# Side-chain swaps in a nanobody against RelE

The target was the translation repressor RelE from Phyllobacteriaceae.

Target sequence: MSWRVEFTLRAKKDIERLSTKDQRRILEFLSGRVSAHPDPKVLAKRLTATKEEAWRFRVGDYRIIVQFWDSRLVVLVVEIGNRREVYR

Starting nanobody, numbered sequentially along the chain: QVQLVESGGGLVQPGGSLRLSCAASGSITGFSRMGWYRQAPGKQRELVAHINGDGSTKYADSVKGRFTISRDNAKNTVYLQMNSLKPEDTAVYYCNERGEVRLLDGTTVELDVRSWGQGTQVTVSS

The two are predicted to dock like this:
Amino acid sequence: MSWRVEFTLRAKKDIERLSTKDQRRILEFLSGRVSAHPDPKVLAKRLTATKEEAWRFRVGDYRIIVQFWDSRLVVLVVEIGNRREVYR
Amino acid sequence: QVQLVESGGGLVQPGGSLRLSCAASGSITGFSRMGWYRQAPGKQRELVAHINGDGSTKYADSVKGRFTISRDNAKNTVYLQMNSLKPEDTAVYYCNERGEVRLLDGTTVELDVRSWGQGTQVTVSS
């Protein structure tokens, strides 16, 4: 069983701003650890106090905010941000 | 950083065939779009073919039916089989790698080029 990884337009813009090294690191994590994992939620932390259920992976200095669409086996990447930067 | 090394170029007569290889120093993932480009003297570099992480392909109109791109992820290698070669195929052929992401609408979009190879010369001449 494998999960397909898809991106929102926001997440696409977020990853485009990163160096190609960091893009590769994040994409290798998503394809190698998350997509192939039978239950990728075990690798993530659930975030509270959001309108929609959201989860977080950490890869190096980055946090990756996702949603799991269980019936479609999709991991939707919603946002990618630097853990040390101030969010708005 | 993934380094790419092309090989398999050479001199061939019109109607002949060549197989180009592009060896990558690191893993080629399902999020890697691999491509072959070519540049003839005095011209801009142009796409020849690319292959997405899911195996789908795209070809320039000038090579459709004659060229085939393929990938072997276990060997971290991408190939370009070139058949029925013509003098206008003469160029330096380059391999590249770039990231790609799949959007919710099912389309894939390319990211910036991560690396280019140094190129291999293909010359089609009688």
């Amino acid at each position: 069983m494998s999960w397909r990884v898809e991106f929102t337009l926001r997440a696409k813009k977020d990853i485009e701003r990163l160096s190609t090294k960091d893009q590769r690191r994040i994409l290798e994590f998503l394809s190698g650890r998350v997509s192939a994992h039978p239950d990728p939620k075990v690798l993530a932390k659930r975030l509270t106090a959001t309108k929609e259920e959201a989860w977080r992976f950490r890869v190096g200095d980055y946090r990756i905010i996702v949603q799991f669409w269980d019936s479609r086996l999709v991991v939707l990447v919603v946002e990618i941000g630097n853990r040390r930067e101030v969010y708005r | 950083q993934v380094q790419l090394v092309e090989s398999g170029g050479g001199l061939v007569q019109p109607g002949g065939s060549l197989r180009l290889s592009c060896a990558a120093s690191g893993s080629i993932t399902g999020f890697s779009r691999m491509g072959w480009y070519r540049q003839a003297p005095g011209k801009q570099r142009e796409l020849v073919a690319h292959i997405n992480g899911d195996g789908s392909t795209k070809y320039a109109d000038s090579v459709k039916g004659r060229f085939t791109i393929s990938r072997d992820n276990a060997k971290n290698t991408v190939y370009l089989q070139m058949n029925s070669l013509k003098p206008e195929d003469t160029a330096v052929y380059y391999c590249n790698e770039r990231g790609e992401v799949r959007l919710l609408d099912g389309t894939t979009v390319e990211l910036d080029v991560r690396s280019w190879g140094q190129g291999t010369q293909v010359t089609v001449s009688s």

All structures and binding effects described here were predicted by computation, and none was measured.

## Leucine 111 to glutamine

The first mutant changed leucine 111 to glutamine in the binder's CDR3, where the leucine had rested against the target's Ile15. When this swap was put into the binder, predicted affinity fell sharply, and the starting design remained the parent sequence. The mutant could not be placed reliably on the target. A polar amide was probably a poor partner for a hydrophobic helix residue.

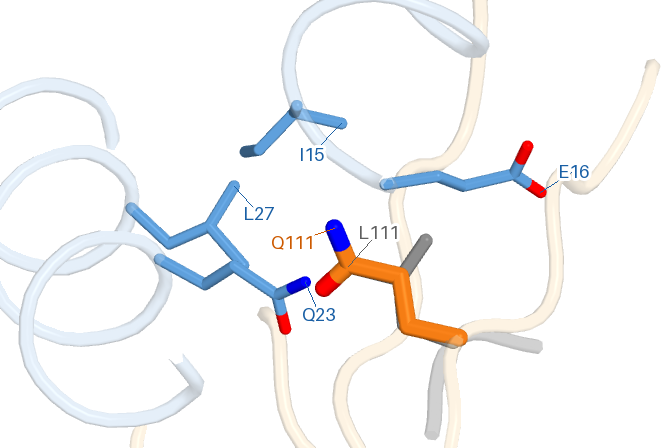
Leucine 111 (old side chain, gray) to glutamine (new, orange), laid onto the parent's pose beside Ile15, Glu16, Gln23 and Leu27 of the target (blue). The close-ups each come from a single predicted structure, whose polar contacts are dashed; some don't hold up in repeat predictions, and the text doesn't count them.

## Glutamate 110 to proline

The neighboring swap, glutamate 110 to proline, replaced a CDR3 residue with no consistent target contact. Introducing it improved predicted binding, and this mutant became the parent sequence. Proline made no lasting contact either, but the binder's Leu111 reached target Leu27, and its Val113 engaged target Thr20 and Gln23. Binder Arg114 also no longer crowded the like-charged target Arg24. Proline restricts the backbone and may have held the loop in a better-fitting shape.

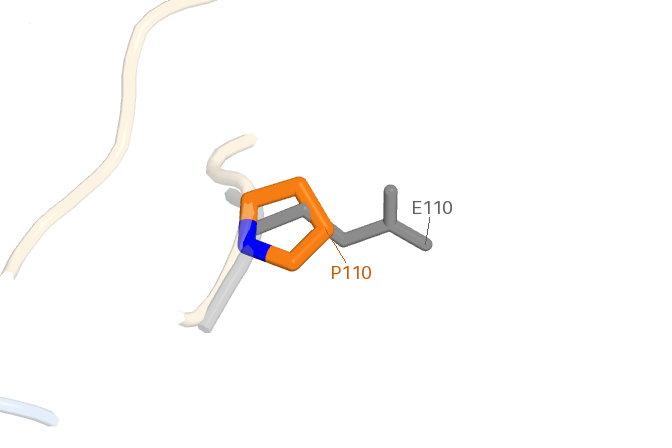
Glutamate 110 to proline, with no target residue near enough to draw.

## Valine 113 to glycine

Valine 113 to glycine removed a CDR3 side chain that lay against the target's Thr20, Gln23 and Arg24, at a position whose backbone hydrogen-bonded to Gln23. Carrying this swap, the binder was impaired in predicted binding relative to the parent sequence, which was retained. Glycine only grazed Thr20, and binder Leu111 left target Leu27. Lost packing and a looser loop were the likely causes.

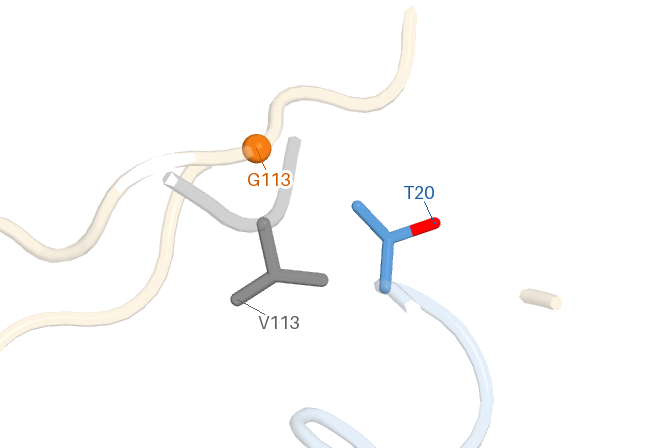
Valine 113 to glycine near target Thr20, with the old binder laid onto the new pose.

## Valine 113 to aspartate

Valine 113 to aspartate placed a charge against the same stretch of target helix. With it in the binder, computed affinity dropped steeply, and the valine stayed. Aspartate hydrogen-bonded to target Thr20 but gave up Gln23 and Arg24, while binder Asp112 came close to the like-charged target Glu16, as it had with glycine. The new bond probably could not repay the lost packing and the cost of partly burying a carboxylate.

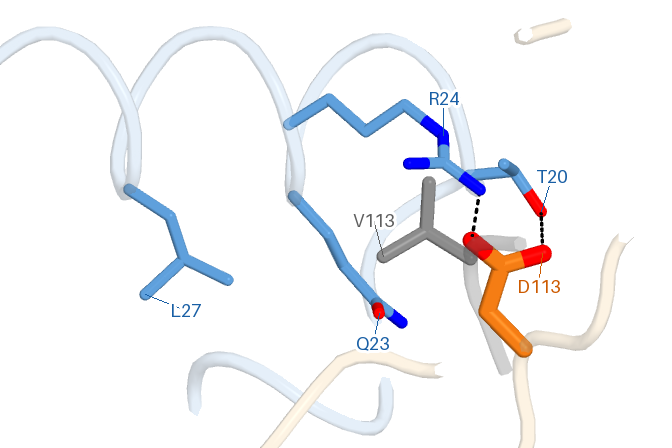
Valine 113 to aspartate beside target Thr20, Gln23, Arg24 and Leu27.

## Arginine 114 to aspartate

Arginine 114 to aspartate reversed the charge of a CDR3 residue that only brushed the target's Arg24. Introducing it brought a decline in predicted binding, so it was not kept. Aspartate formed no salt bridge or other stable contact. Binder Leu111 lost target Ile15 and Leu27, and binder Val113 lost its hydrogen bond, suggesting that a shift in the loop outweighed small packing gains elsewhere.

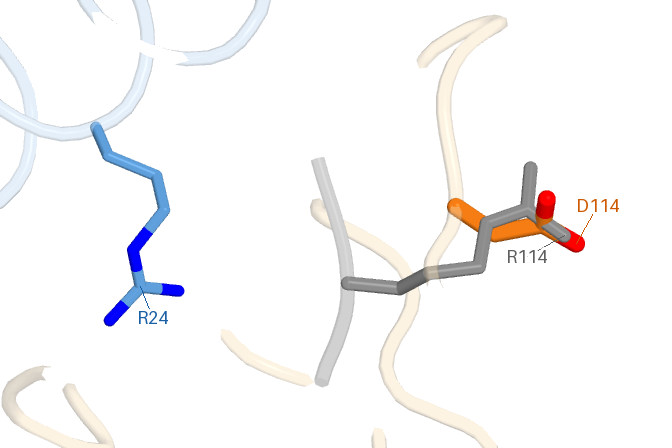
Arginine 114 to aspartate near target Arg24.

## Arginine 114 to glutamate

Arginine 114 to glutamate made the same reversal near target Arg24 with a longer side chain. Carrying it, the binder was essentially unchanged in modelled binding, and the parent sequence stood. Glutamate, too, merely skimmed Arg24. Binder Leu111 traded target Ile15 for Glu16 but kept Leu27. Charge alone therefore seemed not to explain the aspartate result; the longer acid may have disturbed the loop less.

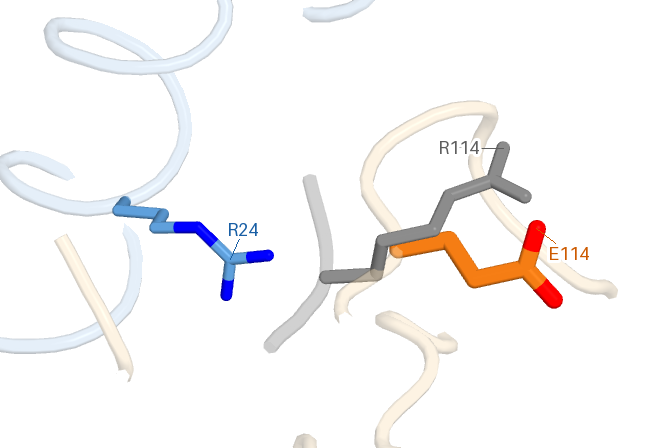
Arginine 114 to glutamate near target Arg24.

## Leucine 104 to histidine

Leucine 104 to histidine altered a CDR3 residue that packed against Trp69 and Leu76 in the target's sheet and formed a backbone hydrogen bond with its Phe7. When histidine was put in, predicted affinity fell, and leucine was retained. The mutant preserved those contacts and added a hydrogen bond to target Glu6, although binder Val113 lost its bond to target Gln23. The polar ring probably suited this hydrophobic patch less well.

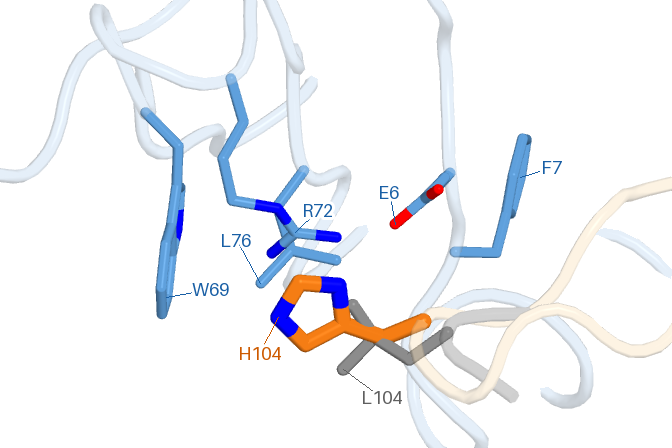
Leucine 104 to histidine among target Glu6, Phe7, Trp69, Arg72 and Leu76.

## Leucine 111 to tyrosine

Leucine 111 to tyrosine enlarged a side chain that now touched both Ile15 and Leu27 of the target. Introducing it gave a large decline in predicted binding, and the swap was discarded. No dependable pose emerged, so the cause could only be inferred: a rigid ring with a polar tip may not have fitted between the target's helices.

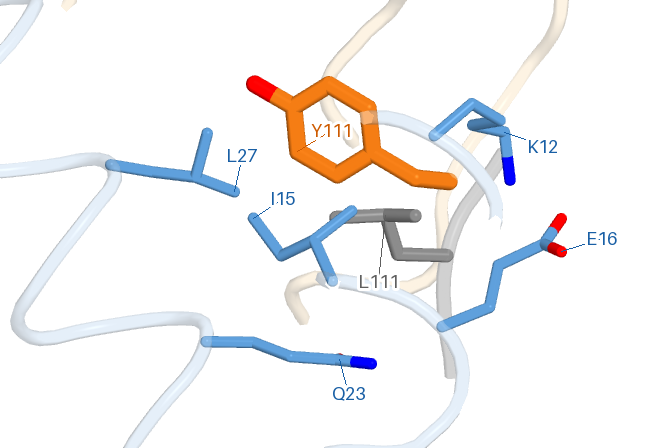
Leucine 111 to tyrosine near target Lys12, Ile15, Glu16, Gln23 and Leu27.

## Glycine 99 to leucine

Glycine 99 to leucine added a side chain early in CDR3, where the binder had scarcely reached the target's Leu27. Carrying it, the binder was improved in predicted binding, and it became the parent sequence. The leucine lay against target Arg24 and Leu27, apparently filling an empty space with nonpolar surface. Binder Phe31 also gained target Phe7. Binder Leu111 released target Leu27 and binder Val113 released target Gln23, so those contacts seemed dispensable here.

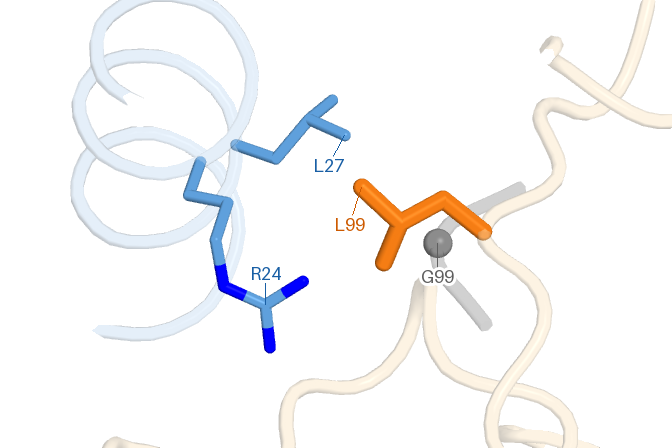
Glycine 99 to leucine beside target Arg24 and Leu27.

## Valine 101 to alanine

Valine 101 to alanine trimmed a CDR3 side chain that rested on the target's Phe7. With this swap in the binder, computed affinity fell markedly, and valine was kept. Alanine still touched Phe7 and nothing else changed, so the contacts did not explain the size of the loss. Valine's branched side chain may have packed more tightly or braced the loop.

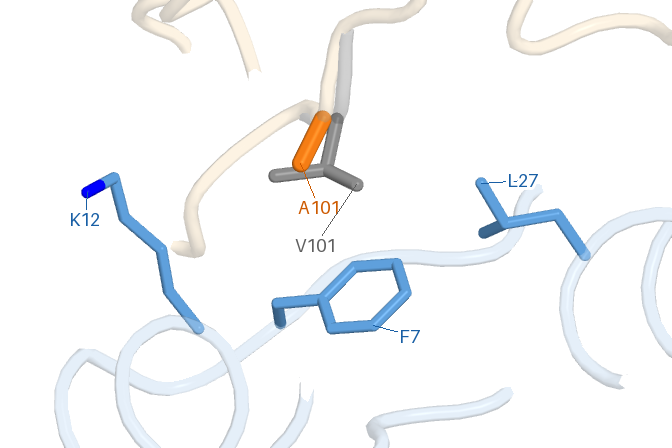
Valine 101 to alanine near target Phe7, Lys12 and Leu27.

## Phenylalanine 31 to tryptophan

Phenylalanine 31 to tryptophan enlarged a CDR1 ring seated among the target's Val5, Phe7, Leu27, Leu30 and Ser31. Introducing it produced a severe decline in predicted binding, leaving the parent sequence in place. Tryptophan held only Leu27 and Ser31, and CDR3 contacts shifted along the target helix. The larger ring probably could not enter the hydrophobic pocket between helix and strand.

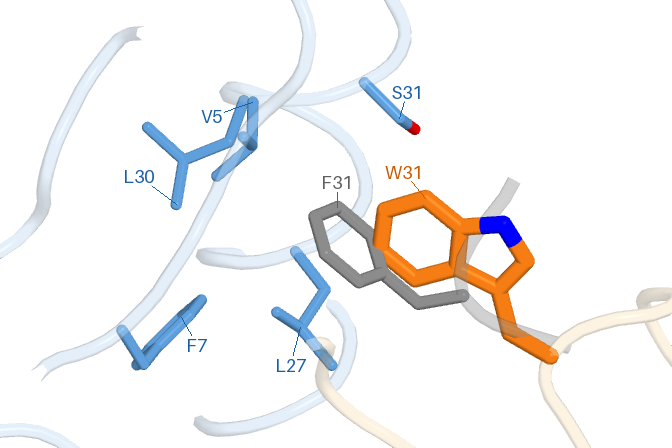
Phenylalanine 31 to tryptophan beside target Val5, Phe7, Leu27, Leu30 and Ser31.

## Leucine 104 to valine

Leucine 104 to valine shortened the side chain lying on the target's Trp69 and Leu76. Carrying it, the binder was about level with the parent sequence in predicted binding, and the swap was not adopted. Valine kept that packing and the backbone bond to target Phe7. Set beside histidine, this suggested that aliphatic character mattered more here than exact length.

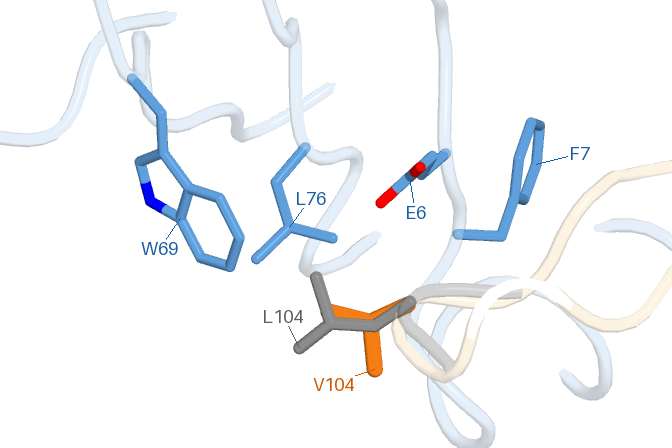
Leucine 104 to valine among target Glu6, Phe7, Trp69 and Leu76.

## Leucine 99 to histidine

Leucine 99 to histidine exchanged the recently added side chain, which covered the target's Arg24 and Leu27. When histidine was put in, modelled affinity dropped sharply, and leucine stayed. Histidine touched both residues and also hydrogen-bonded to Arg24, so lost contacts were not the explanation. Burying a polar ring against Leu27 may have cost more than the bond returned.

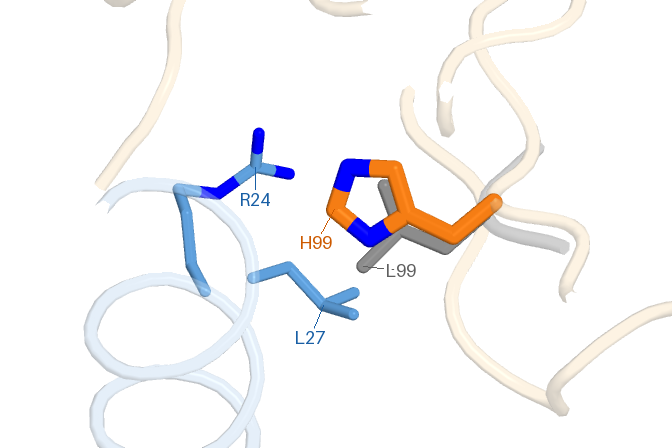
Leucine 99 to histidine beside target Arg24 and Leu27.

## Phenylalanine 31 to valine

Phenylalanine 31 to valine put a smaller residue at the pocket lined by target Val5, Phe7, Leu27 and Leu30. Introducing it brought a large decline in predicted binding, and it was dropped. Valine made only glancing contact with target Ser31. With tryptophan apparently too large and valine too short, the pocket seemed closely matched to phenylalanine.

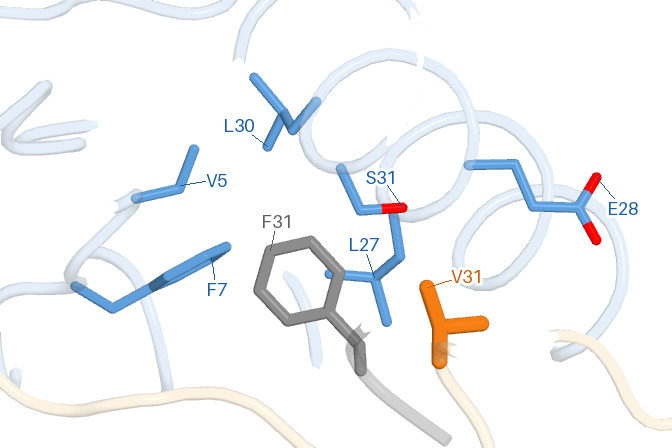
Phenylalanine 31 to valine near target Val5, Phe7, Leu27, Glu28, Leu30 and Ser31.

## Leucine 111 to glycine

Leucine 111 to glycine deleted a side chain that by then lay against the target's Ile15 and Glu16. Carrying this swap, the binder was badly impaired in predicted binding, and the parent sequence was retained. Its position on the target was again uncertain. Together, glutamine, tyrosine and glycine implied that this site needed a medium-sized nonpolar anchor.

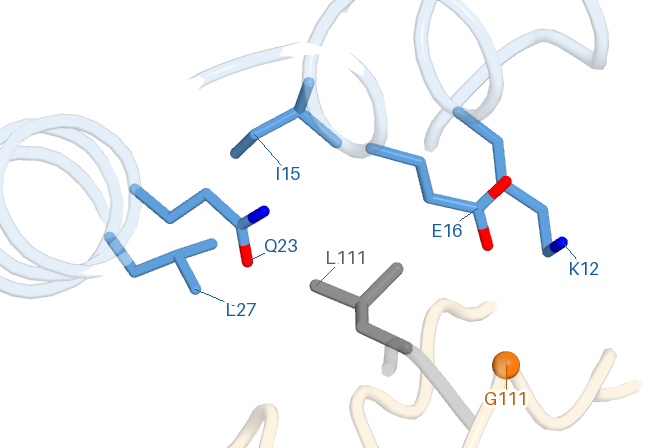
Leucine 111 to glycine near target Lys12, Ile15, Glu16, Gln23 and Leu27.

## Glycine 30 to isoleucine

Glycine 30 to isoleucine added bulk in CDR1, where the binder had only just touched the target's Ser31. When it was put in, predicted affinity rose, and the mutant became the parent sequence. Isoleucine packed against target Val5 and Ser31 and made a backbone hydrogen bond to Ser31. It probably extended the hydrophobic contact of neighboring binder Phe31, and may have steadied the loop.

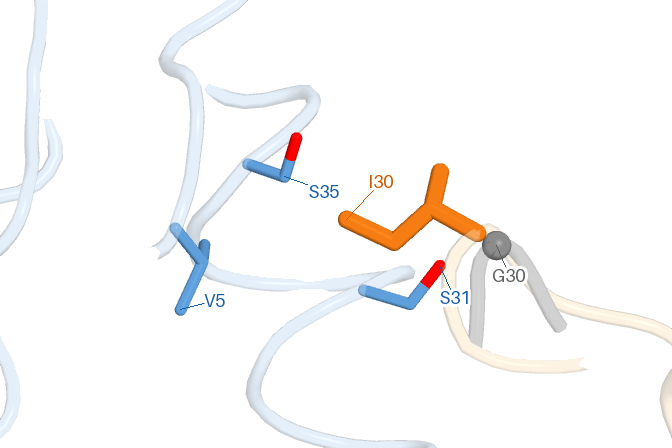
Glycine 30 to isoleucine near target Val5, Ser31 and Ser35.

## Serine 115 to aspartate

Serine 115 to aspartate changed a CDR3 residue that hydrogen-bonded to the target's Arg24. Introducing it gave no appreciable shift in predicted binding, and serine was kept. A salt bridge replaced the hydrogen bond. Because binder Glu97 already paired with Arg24, another acid may have gained little beyond its cost in lost hydration.

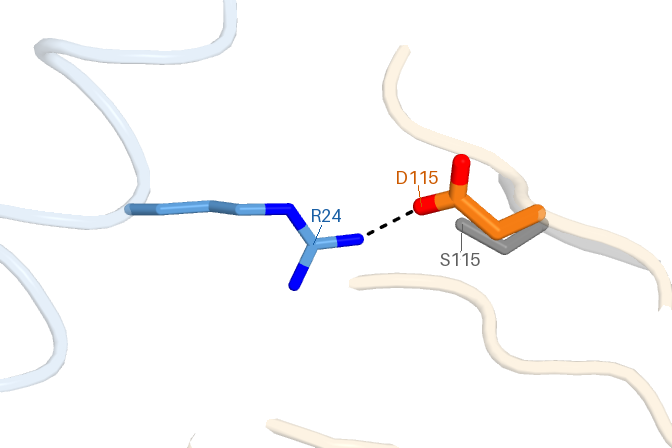
Serine 115 to aspartate beside target Arg24.

## The resulting design

The best design combined glutamate 110 to proline, glycine 99 to leucine and glycine 30 to isoleucine. It was predicted to bind far better than the starting nanobody, with a confidently modelled interface.

Final sequence: QVQLVESGGGLVQPGGSLRLSCAASGSITIFSRMGWYRQAPGKQRELVAHINGDGSTKYADSVKGRFTISRDNAKNTVYLQMNSLKPEDTAVYYCNERLEVRLLDGTTVPLDVRSWGQGTQVTVSS

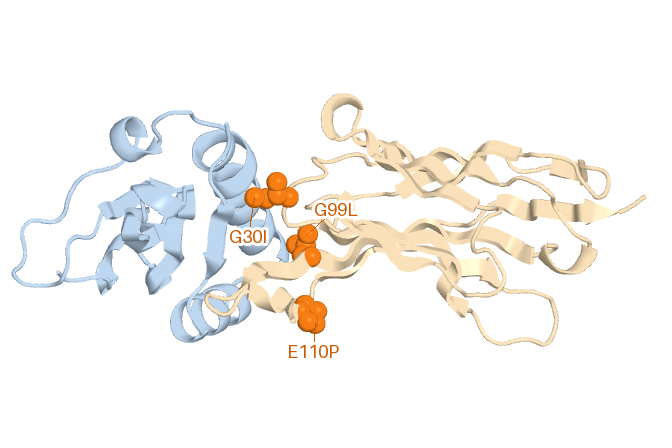
The final complex, with the target in pale blue, the binder in pale orange and the side chains that differ from the start as orange spheres.

## What the target wanted from a binder

The predictions favored close nonpolar packing across RelE's helices and the edge of its sheet. The most sensitive binder positions were Phe31 in the pocket of target Val5, Phe7, Leu27 and Leu30, Leu111 on target Ile15, Val101 on target Phe7, and Leu99 on target Arg24 and Leu27. Isoleucine at binder position 30, valine at 113, leucine or valine at 104, and a loop-restraining proline at 110 were also preferred. Backbone bonds from binder Arg102 and Leu104 to target Phe7, and the salt bridge from binder Glu97 to target Arg24, persisted in the final model, though their contributions were not isolated.

The predictions argued against shrinking the side chains at binder positions 31, 101, 111 and 113, placing larger rings at 31 or 111, and trading hydrophobic residues for polar ones, even when a hydrogen bond resulted. Extra acids near target Arg24 brought no computed gain. What the models favored was filling gaps beside existing hydrophobic contacts with aliphatic side chains and keeping CDR3 in shape.